# Designing a Binder Against 5-Formyltetrahydrofolate Cyclo-Ligase, One Round at a Time

The target is 5-formyltetrahydrofolate cyclo-ligase from Micrococcales, an enzyme of folate metabolism. The surface the binder covers has three characters. One helical face is rich in positive charge, with K21, R25, R29 and R32. A second patch, around A43, L47, V50 and V51, is largely greasy. Beside them runs a strand, A137 to A140, whose backbone is open to pairing, and a loop from V5 to P11 borders the site.

Every structure and every binding outcome here is a model's output; none is a measurement. Where the model settles on no reliable pose for a variant, its new contacts are unknown.

Target sequence: MSGTVQPYPVPHSGQDVGEAKDALRAAIRAEREKRSPRVRARAGADLAQVVGDLPQVREARCVAAYVSRPTEPDTLPLLEMLAGRGVRVLLPVLGSGLQRDWAWFTTADDLQVRAPGRPPEPGGPTLGAGALVEAEAIVAP

The binder is a 63-residue miniprotein. Each variant is compared with the incumbent, the best design so far, and replaces it only if predicted to be better. The first incumbent is the starting design.

Starting binder sequence: MKFKIFQLFKDVILVIPIDENGDIFFPFVVLKNSKSFDELIDDLIDDDDSFVDIYFDFQKYFK

A model of the two together, with the target as the first chain:
């Protein structure tokens, strides 16, 4: 078994899982903030190639994904690559009652910031929470 | 940039970007959606840090 990828704190067995999760989230956010915009943009292009070539994604007719935050690798190249292949792309949106809902990604120009601090959302209609069943693959942060 | 890919189970993939310095940048998850994962997917989609949830709660869903 090759080496463990454990760059982040791990919990003691069975205790303070919530605190351990919060510590890991903070560490991941700190790593994001260290990277320059140039590194993030290059990571985005590489991400599109690697993820787009995974069999689970390449074989899918519908993929659920996300719009990256400014401090994360840019997911837009992946979204555009999938759309260019004719793959339907679901993006999360905030639905009624502040519930997670879905909408189709079309182009980057259709993405709209609906609230400060939240990722941009597609401009088209919300599809209902059940739309996720259409996705054969899911790319999650 | 290099990516380390771990297939945890048949349909769960961890993707670990590693920069030129060897530092891990931004891990994320790729799932092949299936009925056997409906509960896992519902839990993960409610959170924008899905890697964290899989990392700590994995045994709960993938015994």
């Amino acid at each position: 078994m090759s080496g463990t990828v454990q760059p982040y704190p791990v919990p003691h067995s069975g205790q303070d899982v919530g605190e351990a999760k919060d510590a890991l989230r903070a560490a991941i956010r700190a790593e994001r903030e260290k990277r320059s915009p140039r590194v993030r943009a290059r990571a985005g292009a590489d991400l599109a190639q690697v993820v787009g070539d995974l069999p689970q994604v390449r074989e899918a007719r519908c993929v659920a994904a996300y719009v990256s935050r400014p401090t994360e690798p840019d997911t837009l190249p992946l979204l555009e690559m999938l759309a260019g292949r004719g793959v339907r792309v679901l993006l999360p949106v905030l639905g009624s009652g502040l519930q997670r809902d879905w909408a189709w990604f079309t182009t980057a120009d259709d993405l709209q910031v609906r609230a400060p601090g939240r990722p941009p959302e597609p401009g088209g209609p919300t599809l209902g929470a059940g739309a996720l069943v259409e996705a054969e693959a899911i790319v999650a942060p | 940039m290099k990516f380390k890919i771990f297939q945890l189970f048949k349909d769960v993939i961890l993707v670990i970007p590693i920069d030129e310095n060897g530092d891990i940048f931004f891990p994320f998850v790729v799932l092949k959606n299936s009925k056997s994962f409906d509960e896992l997917i519902d839990d993960l989609i409610d959170d924008d840090d899905s890697f964290v949830d899989i990392y700590f709660d994995f045994q709960k869903y993938f015994k």

## M to L at position 1, F to L at position 51, D to E at position 53

In the incumbent, the binder's M1 packs on the target's A43. F51, on the second helix, only grazes L24, I28 and P141, while D53 forms salt bridges with K21 and R25.

With these three substitutions in place, predicted binding falls sharply, and the incumbent stays. The variant has no reliable pose, so its contacts can't be read. The loss of an aromatic ring at position 51 and the longer acid at position 53 are both possible causes, and this trial can't separate them.

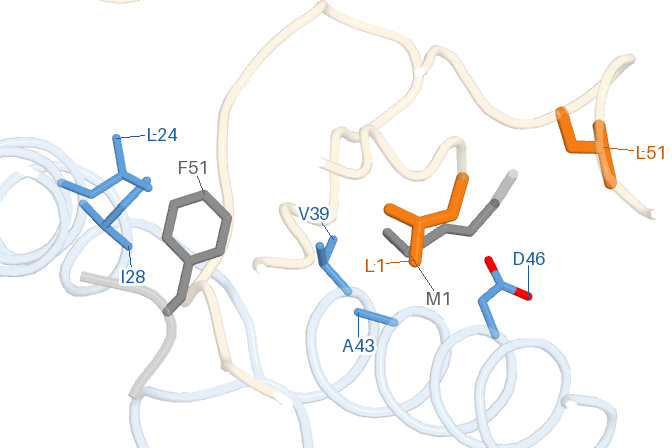
Substitutions M to L at position 1 and F to L at position 51, with the old side chains in gray, the new ones in orange and target residues L24, I28, V39, A43 and D46 in blue. Dashes in these pictures mark polar contacts in a single prediction; some don't hold up in repeat predictions, and the text doesn't count them.

## D to P at position 47

D47 sits in a binder loop and has no steady contact with the target in the incumbent's pose.

Predicted binding of this binder to the target, given P at position 47, drops, and D47 is retained. No dependable pose shows what P47 does. One inference is that the variant gives up a negative charge close to an arginine-rich surface, which can matter even without a fixed contact.

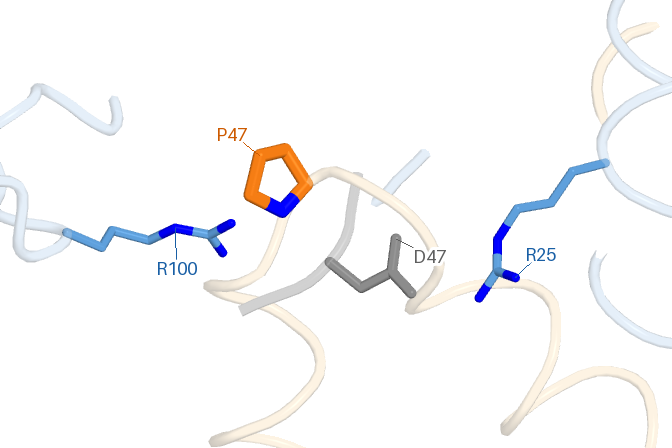
Substitution D to P at position 47, laid onto the earlier design's pose, with target residues R25 and R100.

## D to N at position 23, D to Y at position 47, Y to F at position 55

D23 lightly brushes the target's R35, and D47 again touches nothing steadily. Y55, on the second helix, hydrogen-bonds to Q6 and packs on Q6 and L24.

In this variant, predicted recognition of the target is poorer than in the incumbent, which carries on unchanged. The new contacts are unresolved. Two substitutions remove negative charge and the third removes the hydroxyl that can bond to Q6; any of these may contribute.

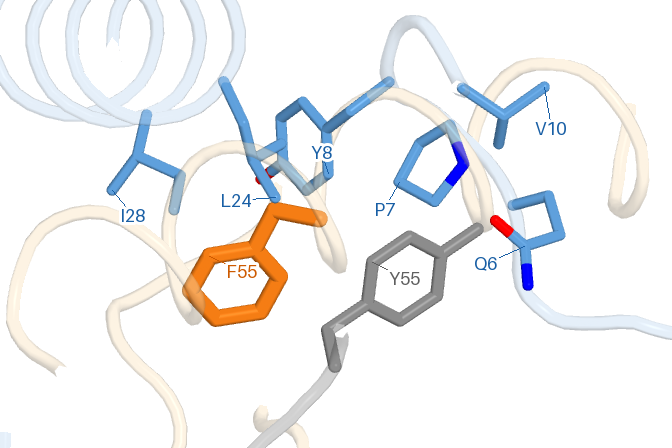
Substitution Y to F at position 55, laid onto the earlier design's pose, with target residues Q6, P7, Y8, V10, L24 and I28.

## D to E at position 53

This substitution now stands alone. The binder's D53 forms salt bridges with the target's K21 and R25, and E keeps the charge while adding one carbon of length.

The variant is predicted to lose a great deal of affinity, so D53 stays. Its pose is too uncertain to show where E53 points. Since the charge is unchanged, the likely culprit is the extra length, which may not suit the spacing between helix and target.

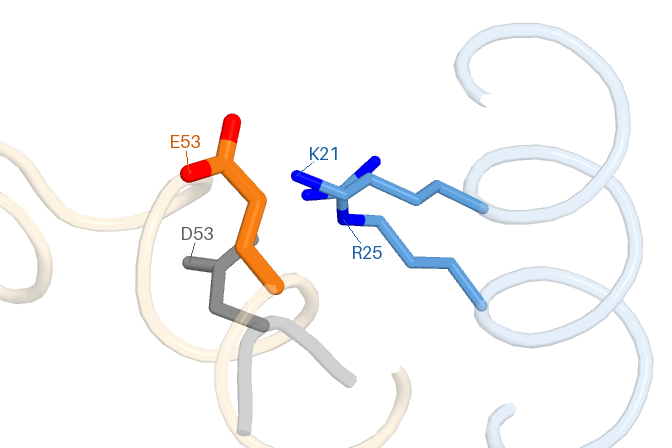
Substitution D to E at position 53, laid onto the earlier design's pose, with target residues K21 and R25.

## Q to H at position 7, L to Y at position 31, D to I at position 57

Q7 grazes the target's Q56. L31 lies on the binder's third strand, and its backbone pairs with that of I138. D57 makes a salt bridge with K21.

With these substitutions in place, predicted binding falls, and none is carried forward. No trustworthy pose is available. The most readable loss is at position 57, where I cannot form the salt bridge to K21, but the trial doesn't isolate it.

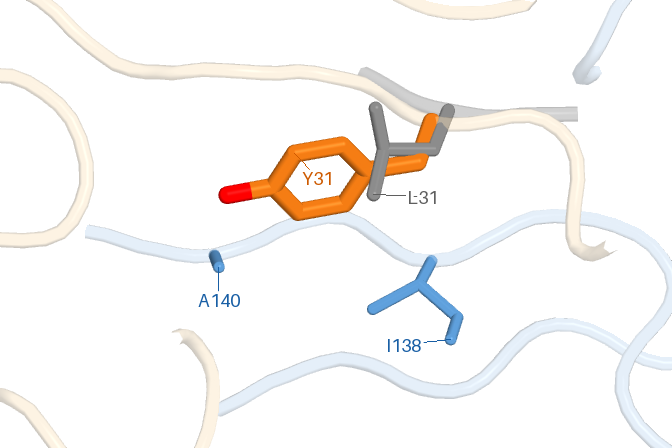
Substitution L to Y at position 31, with target residues I138 and A140.

## D to Y at position 47, F to Y at position 56

D47 has no steady partner. F56, near the binder's C-terminal end, packs on the target's P11, A20, K21 and L24.

Predicted binding of the binder to the target, given this pair, drops, and the incumbent holds. The modelled pose is not reliable enough to list contacts. Y adds a polar hydroxyl at position 56, where the surroundings are mostly nonpolar, while position 47 again loses its charge; the blame can't be divided.

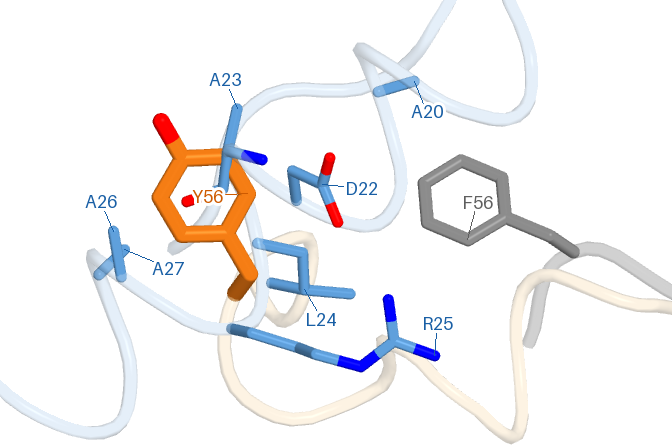
Substitution F to Y at position 56, laid onto the earlier design's pose, with target residues A20, D22, A23, L24, R25, A26 and A27.

## F to R at position 3, V to L at position 29

F3, on the first strand, packs on the target's D46, L47 and V50. V29, on the third strand, pairs backbone to backbone with A140.

In this variant, predicted recognition of the target is poorer than in the incumbent, and both original residues remain. What R3 and L29 touch is unclear. A plausible reason is that R brings charge to a spot where F meets the greasy L47 and V50, though L29 may also play a part.

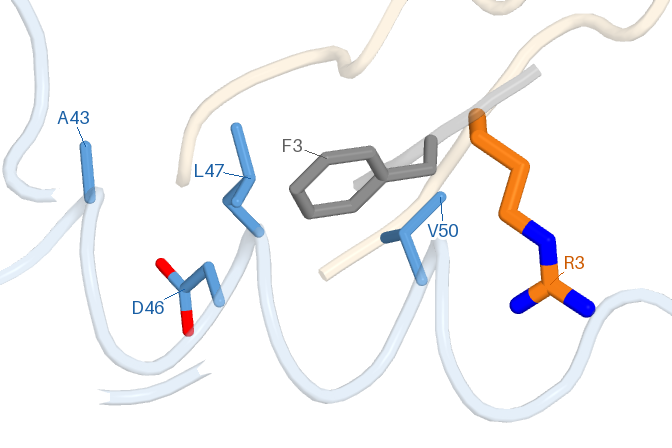
Substitution F to R at position 3, with target residues A43, D46, L47 and V50.

## F to P at position 3, E to R at position 20, V to L at position 52

F3 packs as before. E20, in a loop, brushes the target's R42. V52, on the second helix, packs on K21, L24 and R25.

The variant is predicted to lose affinity by a wide margin, and the incumbent survives intact. Its contacts remain unknown. P3 gives up the aromatic ring and R20 sets positive charge near positive charge, so the result says little about L52 by itself.

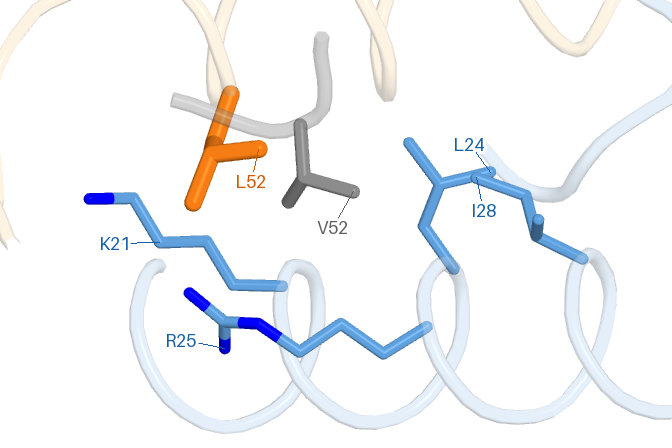
Substitution V to L at position 52, laid onto the earlier design's pose, with target residues K21, L24, R25 and I28.

## D to Q at position 46, F to Q at position 56

D46, on the first helix, lightly touches the target's R100. F56 packs on P11, A20, K21 and L24.

With both substitutions in place, predicted binding falls steeply, and neither is kept. There is no firm pose to inspect. Q56 replaces a large aromatic side chain with a polar one, and Q46 gives up a negative charge near an arginine; either or both could hurt.

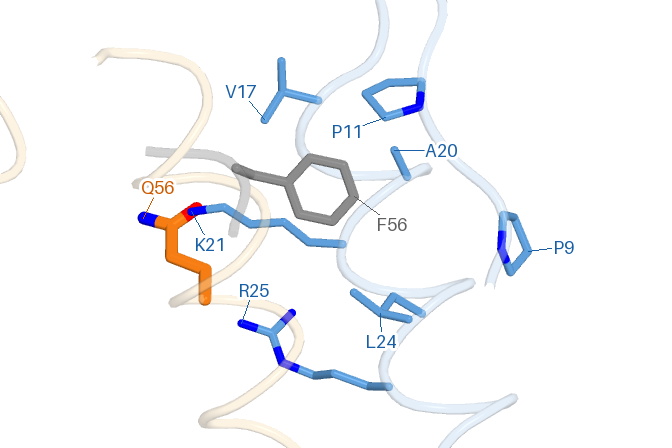
Substitution F to Q at position 56, laid onto the earlier design's pose, with target residues P9, P11, V17, A20, K21, L24 and R25.

## V to I at position 52

V52 packs on the target's K21, L24 and R25. The substitution adds a single carbon and keeps the side chain branched next to the backbone.

Predicted binding of this binder to the target, given I at position 52, rises by a large margin, and the variant becomes the new incumbent. I52 packs on the same three residues. Elsewhere, D11 gains a hydrogen bond to Q56 and L31 packs on I138, while F6, I41 and F56 each lose a contact. The extra carbon probably gives fuller nonpolar packing against the helix.

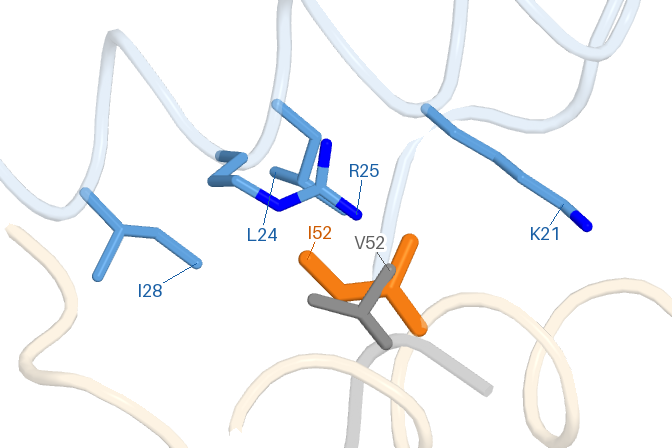
Substitution V to I at position 52, with target residues K21, L24, R25 and I28.

## V to I at position 29, N to G at position 33

V29's backbone pairs with A140. The side chain of N33 hydrogen-bonds to the backbone of the target's L132 and A135; N33 also pairs through its own backbone with E136 and packs on E136 and I138.

In this variant, predicted recognition is far poorer than in the incumbent, which keeps V29 and N33. The pose is unreliable. G has no side chain to make the bonds to L132 and A135, a likely cost, although I29 is not cleared.

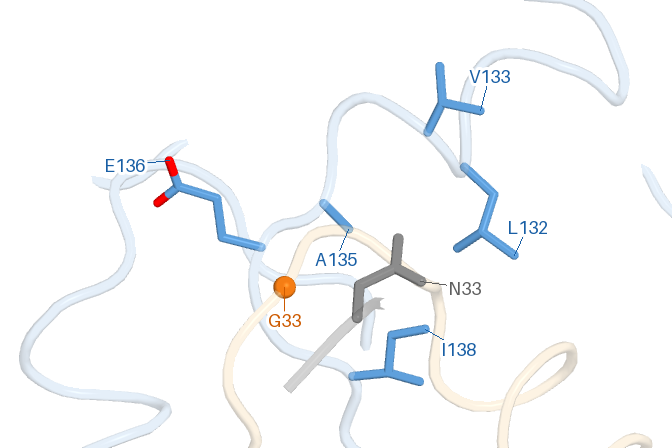
Substitution N to G at position 33, laid onto the earlier design's pose, with target residues L132, V133, A135, E136 and I138.

## F to Y at position 6, F to Y at position 26

F6, on the first strand, packs on the target's P7. F26, in the loop before the third strand, packs on I28, R32 and E72. Each substitution adds a hydroxyl to a ring.

The variant is predicted to gain affinity, and both tyrosines are carried forward. Y6 still packs on P7, but Y26 is seen packing only on I28. These contacts don't explain the gain, and the trial doesn't show which tyrosine matters more.

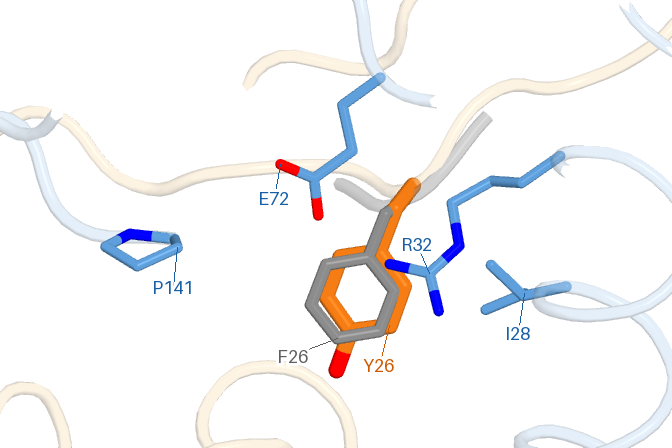
Substitution F to Y at position 26, with target residues I28, R32, E72 and P141.

## P to S at position 27, I to L at position 45, D to S at position 48

P27 packs on the target's Y8. I45, on the first helix, packs on R100 and W102, and its backbone hydrogen-bonds to R100. D48, in a loop, has no steady contact in this incumbent.

With these substitutions in place, predicted binding rises, and all three join the new incumbent. S27 hydrogen-bonds to Y8, and L45 adds packing on A140. S48 bonds to R25 and R29 through its backbone and to E72 through its side chain. F25 also gains contacts with E31 and R32, while P17 and L44 each lose one. The new polar contacts of the two serines may help, but the shares are unknown.

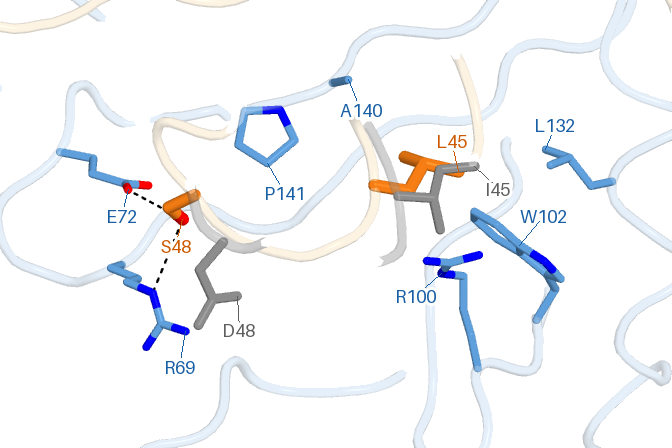
Substitutions I to L at position 45 and D to S at position 48, with target residues R69, E72, R100, W102, L132, A140 and P141.

## K to Y at position 4, I to G at position 13, L to Q at position 31

K4 has no steady contact, and I13 only skims the target's Q56. L31 pairs through its backbone with I138 and now packs on it too.

Predicted binding of the binder to the target, given this trio, drops heavily, and the incumbent is unchanged. No clear pose emerges. Two of the three substitutions remove greasy side chains, and Q31 would face the nonpolar I138 with a polar group, a reasonable but unisolated explanation.

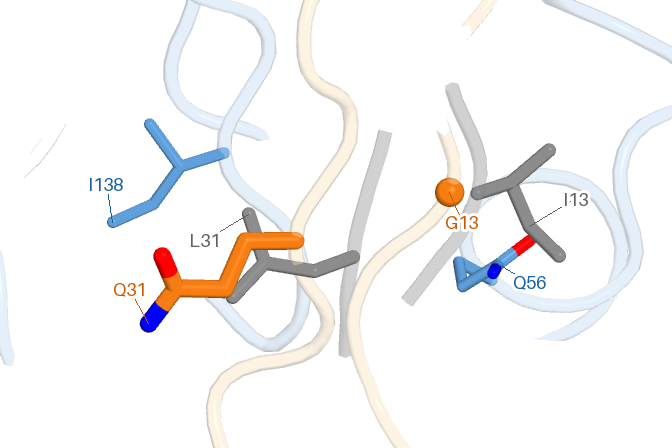
Substitutions L to Q at position 31 and I to G at position 13, with target residues Q56 and I138.

## D to E at position 49, S to W at position 50

D49 forms salt bridges with the target's R29 and R32, and its backbone hydrogen-bonds to R25. S50 lightly touches R25 and P141.

In this variant, predicted recognition of the target is far poorer than in the incumbent, so D49 and S50 stay. Here the contacts can be read: E49 keeps both salt bridges but loses the backbone bond to R25, and the bulky W50 finds no steady partner. Y26 gains a bond to E72, but L45 loses its backbone bond to R100 and its packing on A140, and F51 leaves Y8. The added bulk may disturb the neighboring contacts.

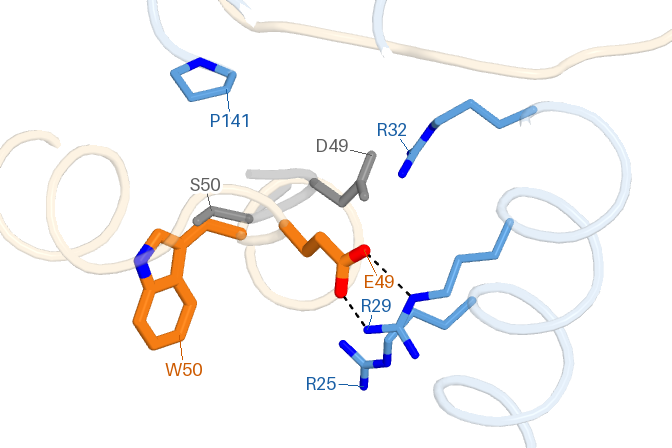
Substitutions D to E at position 49 and S to W at position 50, with target residues R25, R29, R32 and P141.

## V to M at position 29, V to F at position 30, S to F at position 48

V29 pairs with A140 through its backbone. V30 packs on the target's V51, L54 and V139. S48 bonds to R25 and R29 through its backbone and to E72 through its side chain.

The variant is predicted to lose much of its affinity, and all three original residues remain. Its pose is not dependable. F48 cannot make the side-chain bond to E72, and F30 is much larger than V; both are candidates.

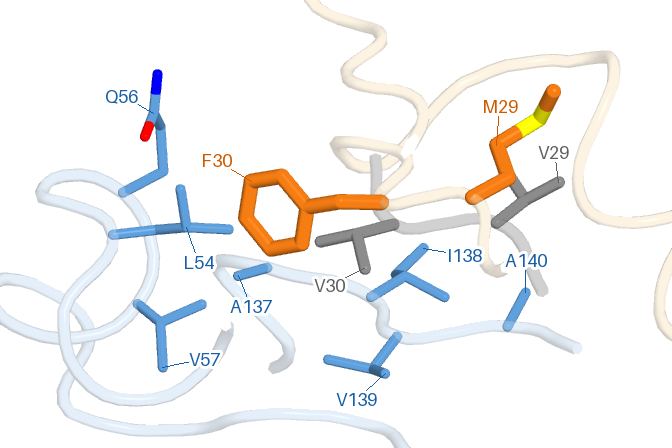
Substitutions V to F at position 30 and V to M at position 29, with target residues L54, Q56, V57, A137, I138, V139 and A140.

## F to E at position 25, V to R at position 29

F25 packs on the target's E31, R32, R35 and P73, with a backbone hydrogen bond to R32. V29 keeps its backbone pairing with A140.

With both substitutions in place, predicted binding falls steeply, and the incumbent stands. The pose shifts. E25 forms a salt bridge with R35 but sits close to the like-charged E31, while R29 keeps the strand pairing and adds a side-chain bond to the backbone of P141. M1, Y6 and L14 lose contacts. Repulsion from E31 and the lost aromatic packing may outweigh the new bonds.

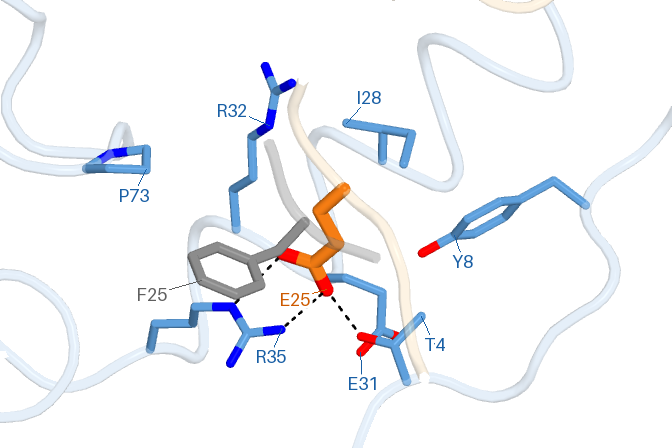
Substitution F to E at position 25, with target residues T4, Y8, I28, E31, R32, R35 and P73.

## K to E at position 4, I to P at position 16, L to N at position 31

K4 still has no steady contact. I16, on the second strand, packs on the target's Y8, and L31 both pairs with and packs on I138.

Predicted binding of this binder to the target, given these substitutions, drops by a large margin, and none is adopted. The new contacts can't be determined. P lacks the backbone N–H that strands use for pairing, so P16 may unsettle the binder's own fold, while N31 swaps a greasy side chain for a polar one.

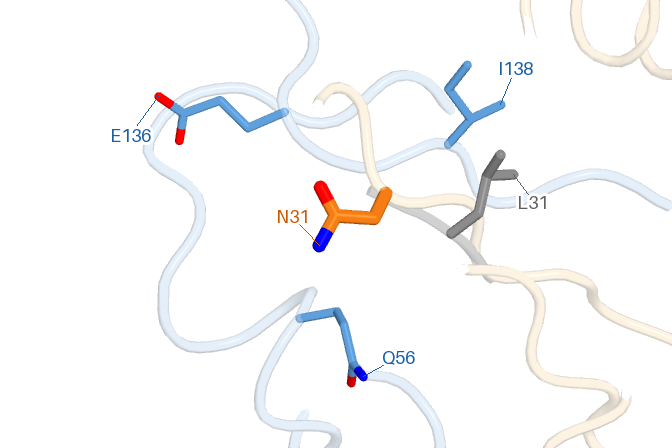
Substitution L to N at position 31, with target residues Q56, E136 and I138.

## F to Y at position 3

F3 packs on the target's D46, L47 and V50. This substitution, tried alone, keeps the ring and adds a hydroxyl.

In the variant with Y3, predicted recognition is poorer than in the incumbent, and F3 stays. Y3 keeps the old packing, adds A43, and hydrogen-bonds to the backbone of A43 and L47. But M1 loses its backbone bond to D46, D42 loses its backbone bond to R100, and L45 leaves A140. The local gain may not repay those losses.

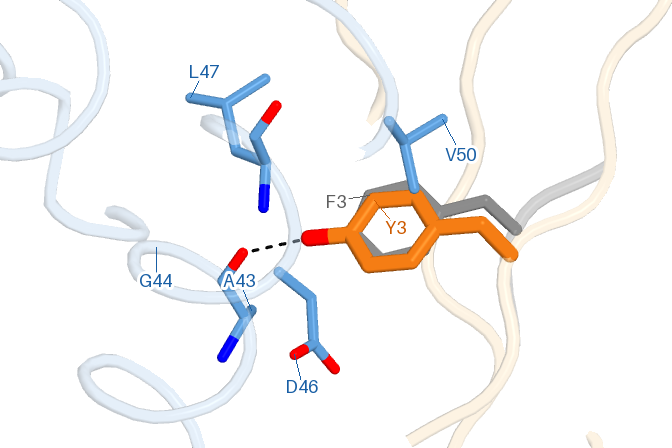
Substitution F to Y at position 3, with target residues A43, G44, D46, L47 and V50.

## The final design

The overall best is the incumbent that took S27, L45 and S48, on top of I52, Y6 and Y26. It is predicted to bind far better than the starting design.

Final binder sequence: MKFKIYQLFKDVILVIPIDENGDIFYSFVVLKNSKSFDELIDDLLDDSDSFIDIYFDFQKYFK

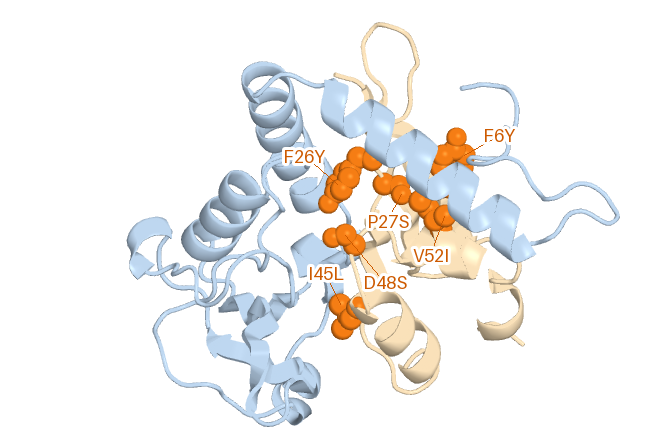
The whole final complex, with the target in pale blue, the binder in pale orange and the side chains that differ from the start as orange spheres.

## What this target wants from a binder

The predictions favor short acids against the target's basic helix. D53 is the clearest case, since E alone there costs a great deal. D49 faces R29 and R32, but its E was tried only alongside W50. At position 47, P alone is unfavorable, and D47 pairs with R69 in the final model.

They favor greasy side chains of the right shape. I at position 52 is the best-supported gain, against K21, L24 and R25. F suits position 3, beside L47 and V50: Y alone is predicted to be worse, and R and P fared badly in company. F also looks right at position 56, though Y and Q were tested only with other substitutions. L at position 31 fits beside I138, with the same caution about Y, Q and N.

The third strand, pairing with I138 and A140, is best left alone: every variant that changes V29 is predicted to be worse, though never by that change alone. N33, which reaches the backbone of L132 and A135, deserves similar care.

Polar groups are welcome in places. Y6, Y26, S27 and S48 all arrived in improved designs, but their separate worth is unknown. What to avoid, on this evidence, is lengthening D53 or adding a hydroxyl to F3. More tentatively, avoid polar side chains in greasy contacts, negative charge near E31 and bulk at position 50.